The target is ferritin from Myxococcota.

Target sequence: MARDVIEVLNDLIQLDRDAIAAYDQAVEACERASVREPLARFRDDHARHVTDLSALVTSLGGAPAQTRDLKGKLIEGFTAITSFGDQSALLAMRGNEELTNRKYEAALNEALTVEARAVVERNRADEQRHLAWIKDALSRKVWEQAA

Starting antibody Fv (heavy chain H:, light chain L:, each numbered sequentially; target residues carry no prefix): VH: EVKLHQSGAELVNPGASVKISCKAPGYTFTDYVIEWVKQRPGHGLEWIGEIFSGSGNANYNEKFKDKATFTADTSSNTAYMQLSSLTSDDSAVYYCAKAPPRYWGQGTTVTVSS VL: DIELTQSPSSMYASLGERVTITCKASQDGIYFHNWFQQKPGKSPKTLIYHTDQLMDGVPSRFSGSGSGQDYSLIISSLEFEDMGIYYCLQAGGYTATFGGGTKLELK

Modelled complex:
Amino acid sequence: MARDVIEVLNDLIQLDRDAIAAYDQAVEACERASVREPLARFRDDHARHVTDLSALVTSLGGAPAQTRDLKGKLIEGFTAITSFGDQSALLAMRGNEELTNRKYEAALNEALTVEARAVVERNRADEQRHLAWIKDALSRKVWEQAA
Amino acid sequence: EVKLHQSGAELVNPGASVKISCKAPGYTFTDYVIEWVKQRPGHGLEWIGEIFSGSGNANYNEKFKDKATFTADTSSNTAYMQLSSLTSDDSAVYYCAKAPPRYWGQGTTVTVSS
Amino acid sequence: DIELTQSPSSMYASLGERVTITCKASQDGIYFHNWFQQKPGKSPKTLIYHTDQLMDGVPSRFSGSGSGQDYSLIISSLEFEDMGIYYCLQAGGYTATFGGGTKLELK
């Protein structure tokens, strides 16, 4: 059974809203501007994804999702955000972007209109770039380097 | 040794309450998230919940939300878990841990008499 | 409600053997996976946090891997001191869940 395109897009809107909330926590936990500023820019990309996907859902006659999925709530508690520091923020956002990459990839396997596919592909490219930067920052242990 | 220190074993009556303490080392206590874990004899580990020592905010496992209450006293660097309305199912060893859980307390055995 | 299925529940292994313990989460999400070792009468000891990060002081024969719903703890060459019970934990979304545990015994 093929999923409705509006349902697929709204799942992505909820995903990006959850990512925004996770990034807000990670940005607050950061100590170095060289870590905080890229993560804040990635947060802004997720906000743009919500805007673009919402416009698309509206153009298809649907109602864009307005709230986060309560089941996929913020990264808190037993996680990396449980301690301050650049490493903890980066580890938490690695998990966040691994999820968004998987969900965007799955969405591209659905039957999408040409217009929807183009928007989802552009957003996916951002998710790939975010994950790559975070993995590189972790491998270089940027929290141990002099500024 | 750098470890969390928990209060001693408790033998308590059914229906009573008990308060377990977890003293953390150092003056960075307000940066800690303290995890609470239950282990009944012959059973695995169960997550009870956690407290953000600085703000006092807590997250509870739904299973324990009506059983456990967390508090933190920053002046004494001590986190507390109160267990209420005790039954035999509450007889267990209770651990505290600092997240990321590098440091674990030694455990507190609670025995609820029948 | 997240379920975390840990396999096997118990196993025997020989010194020097490669041991793999798995955890499967019931849902995908923004989650983190930790691994713990517990010896009889002792507190748990953290081995791995955030899937693949080795805790300081843990021997390098321990490693973690995984993504999505499937996670593994690997002991590359079993030592006598590695006997005990191993637990995985999934954390995130205001909650955490332990796996059922794996008892590792010397063959």

All structures and binding effects described here, however plausible, were computed rather than measured.

## Step 1: H:Glu50

H:Glu50→Asp shortened a CDR-H2 side chain that hydrogen-bonded to the backbone of Gly77. As a result, predicted affinity decreased, and the starting design was retained. The variant could not be placed confidently on the target. Aspartate keeps the charge but is one methylene shorter, so it may have failed to reach the backbone.

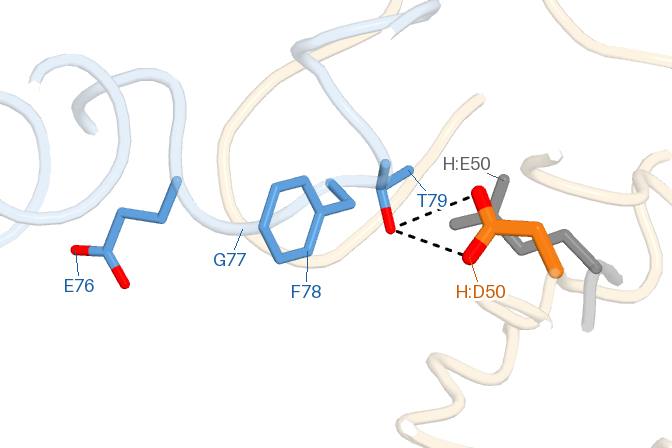
H:Glu50→Asp near Glu76, Gly77, Phe78 and Thr79, with the old side chain gray, the new one orange and target residues blue. These views use one predicted model apiece and draw its polar contacts as dashes; the text goes by what most predictions agree on, which may be fewer bonds.

## Step 2: H:Asp31, H:Tyr32 and H:Phe52

H:Asp31→Lys and H:Tyr32→Ser in CDR-H1 were combined with H:Phe52→Asn in CDR-H2. The aspartate had grazed Thr82, and neither aromatic residue had made a lasting contact. The variant's predicted affinity rose far above that of the starting design, and all three substitutions were carried forward.

H:Lys31 packed against Phe84 and H:Asn52 hydrogen-bonded to Glu76, while H:Ser32 stayed clear of the target. H:Val33 gained contact with Glu76 and H:Pro100 with Ser83 and Phe84, although H:Pro101 left Phe78. Replacing an idle ring with a donor for the Glu76 carboxylate plausibly helped, but no substitution was tested alone.

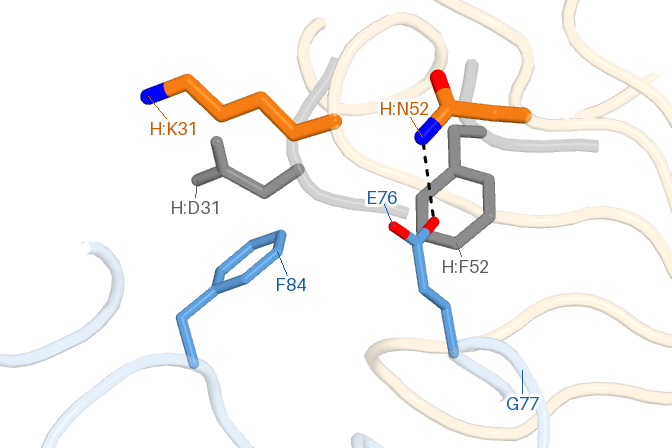
H:Phe52→Asn and H:Asp31→Lys with Glu76, Gly77 and Phe84.

## Step 3: L:Asp52

L:Asp52→Trp replaced a CDR-L2 residue that formed a salt bridge with Arg94. The substitution was predicted to weaken binding greatly and was discarded. Tryptophan lay against Arg94 and Glu98, but the binder shifted, and H:Glu35 and H:Arg102 lost their hydrogen bonds to the Gly77 backbone. A bulky neutral ring was apparently a poor substitute for the charge pair.

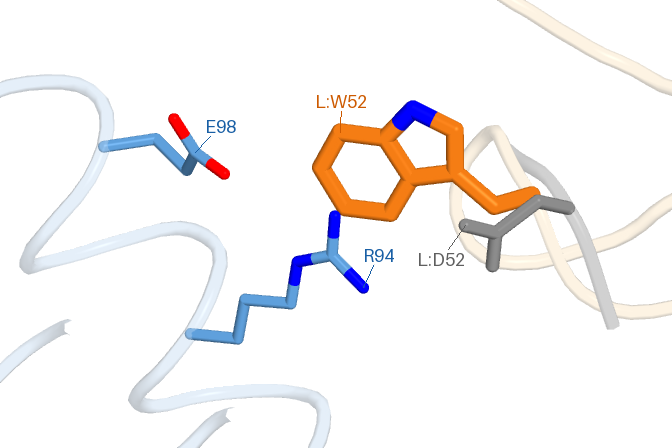
L:Asp52→Trp with Arg94 and Glu98.

## Step 4: L:Phe32, L:Asn34 and L:Gly92

This step combined L:Phe32→Leu, L:Asn34→Asp and L:Gly92→Glu. In CDR-L1, the phenylalanine had rested on Leu74 and Ala92, and the asparagine had hydrogen-bonded to the Phe78 backbone; the CDR-L3 glycine had brushed Ile75. Following these substitutions, the binder was expected to bind much more weakly, and none was kept. No reliable binding mode emerged. Losing the ring and placing two carboxylates beside a largely nonpolar loop could both have contributed.

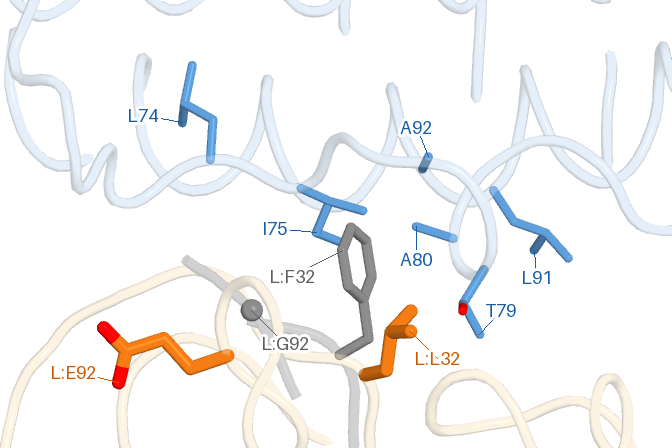
L:Phe32→Leu and L:Gly92→Glu with Leu74, Ile75, Thr79, Ala80, Leu91 and Ala92.

## Step 5: L:Gly29 and L:Gly93

L:Gly29→Ser and L:Gly93→Phe replaced glycines with only marginal contacts, the first with Leu99 and Arg102, the second with Lys71, Lys73 and Ile75. The predicted net effect was an improvement, and the pair entered the best design so far.

L:Ser29 merely grazed Leu99, whereas L:Phe93 settled against Ala21, Ala22, Leu70, Lys73 and Leu74. Covering this mostly hydrophobic patch between helix and loop was the likelier source of the gain, although the two substitutions were not separated.

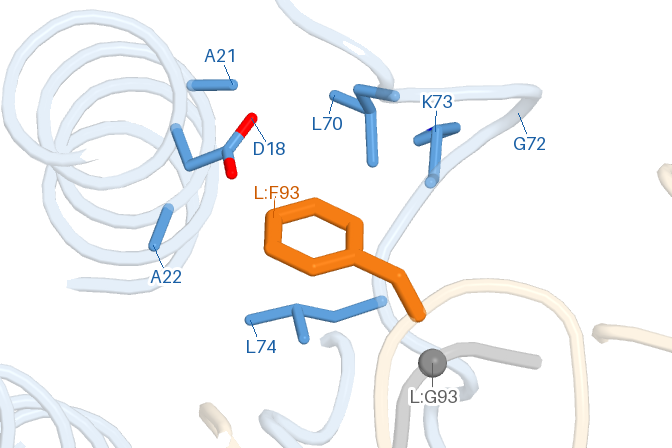
L:Gly93→Phe with Asp18, Ala21, Ala22, Leu70, Gly72, Lys73 and Leu74.

## Step 6: H:Glu35 and L:Phe32

H:Glu35→Arg was paired with L:Phe32→Ser. The glutamate had hydrogen-bonded to the Gly77 backbone and packed against Gly77 and Phe78; the phenylalanine had touched Leu74, Thr79, Ala80 and Ala92. As a result of the pair, computed affinity fell sharply, and both were dropped. The variant's position on the target was uncertain. Arginine may have crowded the loop while removing a hydrogen-bond acceptor, and serine was probably too small and polar to replace the ring.

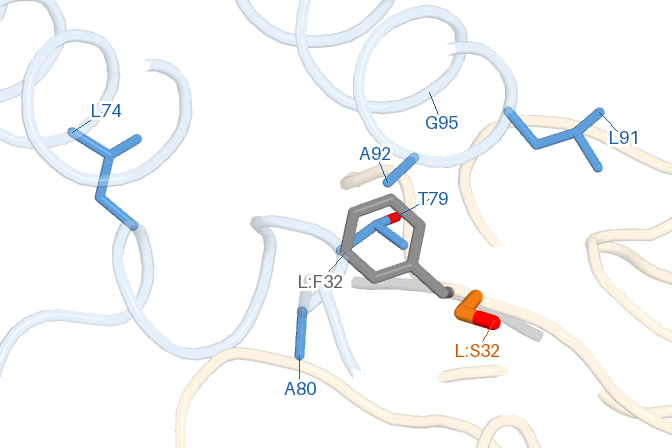
L:Phe32→Ser with Leu74, Thr79, Ala80, Leu91, Ala92 and Gly95.

## Step 7: H:Glu50 and L:Ala96

H:Glu50→Arg accompanied L:Ala96→Thr. The glutamate had packed against Ile75 and Glu76 and hydrogen-bonded to the backbone of Glu76 and Gly77, despite lying near the like charge of Glu76. The CDR-L3 alanine had just reached Ile75. The variant's predicted affinity sank far below that of the best design so far, which was retained.

No convincing complex was obtained. Together with step 1, this suggested that accepting backbone hydrogen bonds at the proper distance mattered more than complementing the charge of Glu76, though the threonine may have shared responsibility.

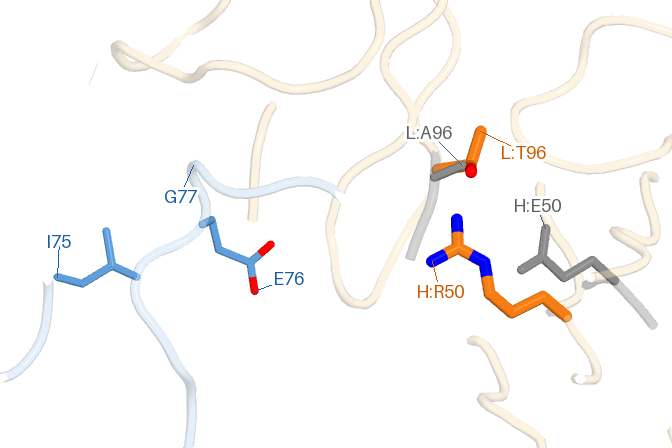
H:Glu50→Arg and L:Ala96→Thr with Ile75, Glu76 and Gly77.

## Step 8: L:Tyr31

L:Tyr31→Gly removed a CDR-L1 side chain that had no persistent contact with the target. The substitution was predicted to strengthen binding and was carried forward. Glycine made no contact either, but L:Ala91 now packed against Phe78. The contacts did not readily explain the gain; a more flexible backbone may have let neighboring residues settle better.

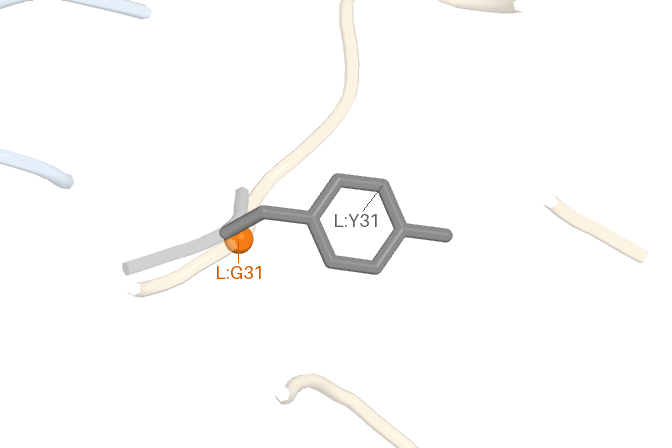
L:Tyr31→Gly, with no target residue close enough to be drawn.

## Step 9: L:Phe32, L:Gln53 and L:Tyr94

L:Phe32→Tyr, L:Gln53→Asp and L:Tyr94→Gln were introduced together. The phenylalanine had contacted Leu74, Thr79 and Ala92, the glutamine Leu91, and the tyrosine Gly72. Following these substitutions, the binder was modelled as binding far more weakly, and all were rejected. It could not be positioned with confidence. Each substitution made a packing residue more polar, so a hydroxyl buried near Ala92 and a charge beside Leu91 were both possible causes.

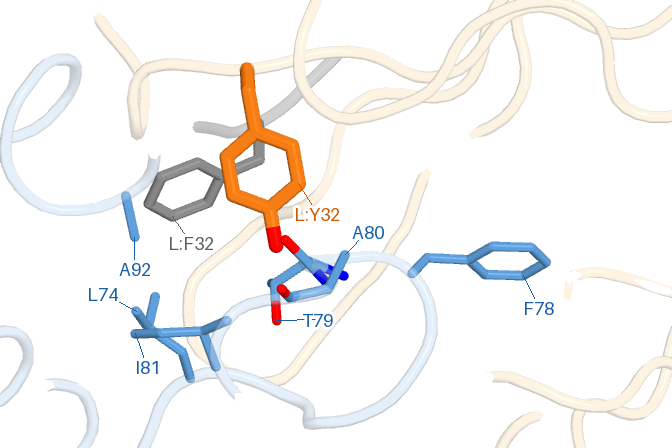
L:Phe32→Tyr, with the variant laid onto the earlier design's pose, beside Leu74, Phe78, Thr79, Ala80, Ile81 and Ala92.

## Step 10: H:Val33, H:Arg102 and L:Ala96

This step combined H:Val33→Pro, H:Arg102→Gln and L:Ala96→Ile. The valine had packed against Glu76 and Gly77 and the alanine against Phe78, while the CDR-H3 arginine had no stable partner. In sum, the prediction was a setback, and the best design so far stood.

H:Gln102 hydrogen-bonded to the Gly77 backbone and touched Phe78, and L:Ile96 reached both Ile75 and Phe78. However, H:Pro33 retained only Glu76, H:Trp47 left Phe78, and H:Glu50 lost its packing and backbone hydrogen bond with Glu76. The new contacts seemed to displace more valuable ones.

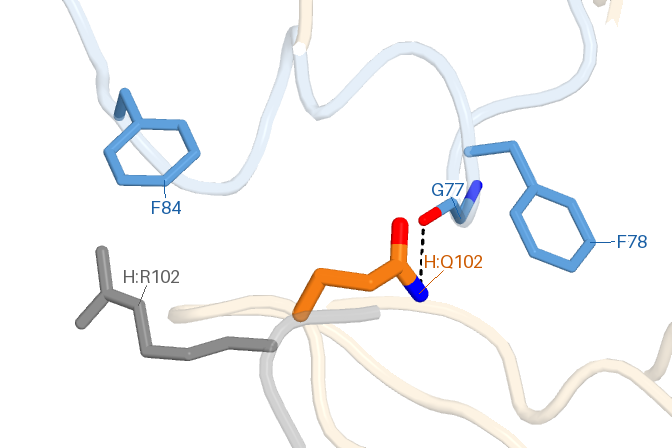
H:Arg102→Gln with Gly77, Phe78 and Phe84.

## Step 11: H:Pro100 and L:Ile30

H:Pro100→Asn and L:Ile30→Gly replaced a proline lying against Ser83 and an isoleucine lying against Leu74 and Asn96. As a result, predicted affinity decreased steeply, and neither was kept.

H:Asn100 preserved the Ser83 contact and added a hydrogen bond to its backbone, but L:Gly30 only skimmed Leu99 and Arg102. L:Asp28 no longer packed against Lys103, nor L:Phe93 against Ala21. The lost hydrophobic side chain probably outweighed the new bond, although removing proline may also have loosened CDR-H3.

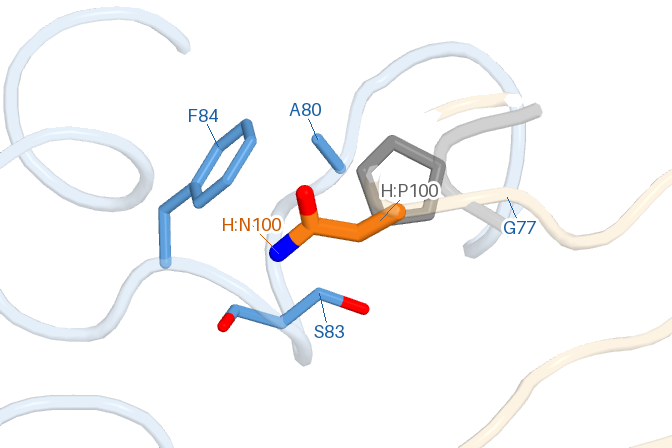
H:Pro100→Asn with Gly77, Ala80, Ser83 and Phe84.

## Step 12: L:Asp28, L:Leu89 and L:Phe93

L:Asp28→Glu was combined with L:Leu89→Ser and L:Phe93→Val. The aspartate had formed a salt bridge with Arg102, and both packed against Lys103 and hydrogen-bonded to it through backbone. The leucine had touched Phe78, and the phenylalanine Asp18, Ala21, Gly72, Lys73 and Leu74. The variant's computed affinity fell far below that of the best design so far, and it was set aside.

L:Glu28 kept the salt bridge, but L:Ser89 lost Phe78 and L:Val93 scarcely reached Gly72 and Gly77. The binder shifted, separating H:Val33 from Glu76 and Gly77 and breaking the hydrogen bond from H:Glu35 to Gly77. Shrinking two hydrophobic anchors was the likely cause.

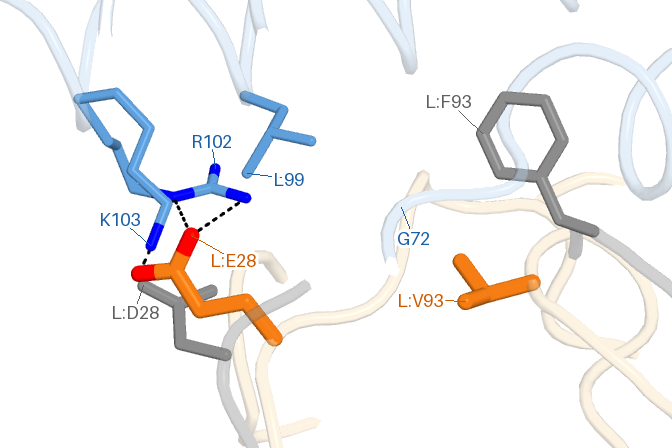
L:Phe93→Val and L:Asp28→Glu, with the old binder laid onto the new pose, beside Gly72, Leu99, Arg102 and Lys103.

## Step 13: L:Phe32

L:Phe32→Leu, now made alone, replaced the ring that contacted Leu74, Thr79 and Ala92. It was predicted to weaken binding and was not adopted. Leucine held only Thr79. L:Ser29 gained a backbone hydrogen bond with Arg102, but L:Asp28 lost its own with Lys103, and L:Phe93 left Ala21. Hydrophobicity alone appeared insufficient to bridge the target's loop and helix. The loss was milder than in step 4, suggesting that the other substitutions there had added to it.

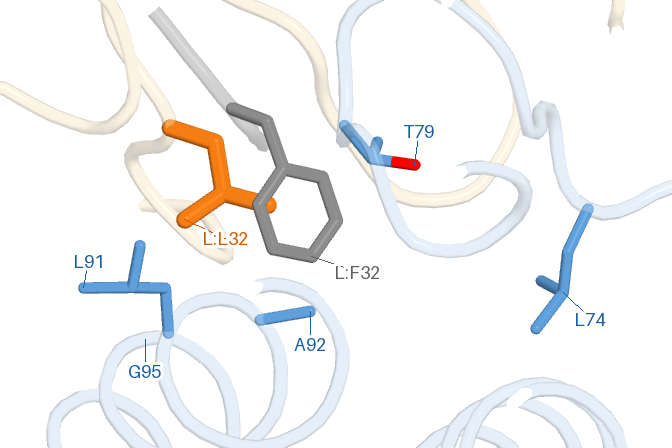
L:Phe32→Leu with Leu74, Thr79, Leu91, Ala92 and Gly95.

## Step 14: H:Arg102 and L:Ile30

H:Arg102→Gln was paired with L:Ile30→Gly. The arginine had no regular contact, whereas the isoleucine had packed against Leu74 and Asn96. Following the two substitutions, the binder was predicted to bind much more weakly, and both were discarded.

H:Gln102 touched Ile81, while L:Gly30 only brushed Leu99. Packing was also lost between L:Asp28 and Lys103, L:His50 and Ala92, and L:Ala91 and Phe78. The resemblance to step 11 implicated the missing isoleucine, although that substitution was never isolated.

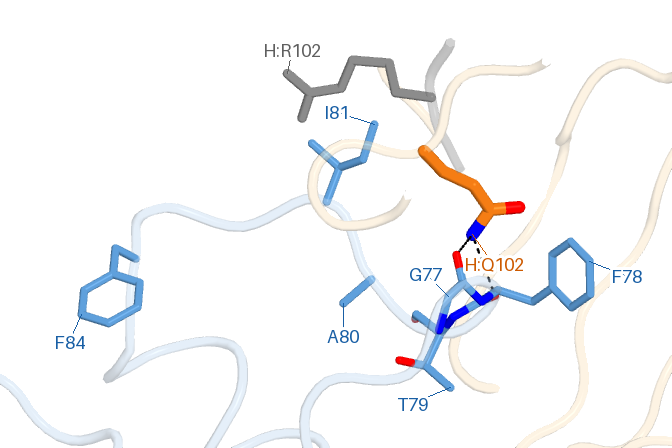
H:Arg102→Gln with Gly77, Phe78, Thr79, Ala80, Ile81 and Phe84.

## Final design and target preferences

The best design overall came from step 8 and carried H:Asp31→Lys, H:Tyr32→Ser, H:Phe52→Asn, L:Gly29→Ser, L:Tyr31→Gly and L:Gly93→Phe. Its interface was modelled confidently, and its predicted binding far exceeded that of the starting design.

Final sequence: VH: EVKLHQSGAELVNPGASVKISCKAPGYTFTKSVIEWVKQRPGHGLEWIGEINSGSGNANYNEKFKDKATFTADTSSNTAYMQLSSLTSDDSAVYYCAKAPPRYWGQGTTVTVSS VL: DIELTQSPSSMYASLGERVTITCKASQDSIGFHNWFQQKPGKSPKTLIYHTDQLMDGVPSRFSGSGSGQDYSLIISSLEFEDMGIYYCLQAGFYTATFGGGTKLELK

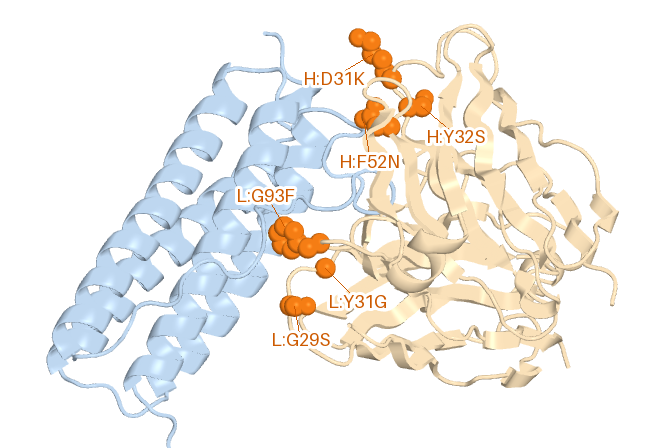
The final complex, with the target pale blue, the binder pale orange and side chains differing from the start as orange spheres.

The predictions favored a binder that gripped the target loop from Gly72 to Ser83. Phe78 was enclosed by nonpolar residues, including H:Trp47, L:Phe36, L:Leu89, L:Ala91 and L:Ala96. The loop's backbone was held by hydrogen bonds from H:Glu35, H:Glu50, L:Asn34 and L:His50, with H:Asn52 offering a small polar partner to Glu76. Around Leu74, large hydrophobic side chains were preferred: phenylalanine at L:32 and L:93, and isoleucine at L:30. On the adjacent helix, the acidic L:Asp52 and L:Asp28 paired with Arg94 and Arg102.

The predictions disfavored shortening H:Glu50, exchanging the Arg94 salt bridge for bulk, and trimming L:Phe32. Combinations that shrank other hydrophobic anchors, made packing residues more polar or reversed the charge of the loop-binding glutamates also fared poorly. The favored substitutions all lay at positions that had made little or no contact, leaving the established anchors intact.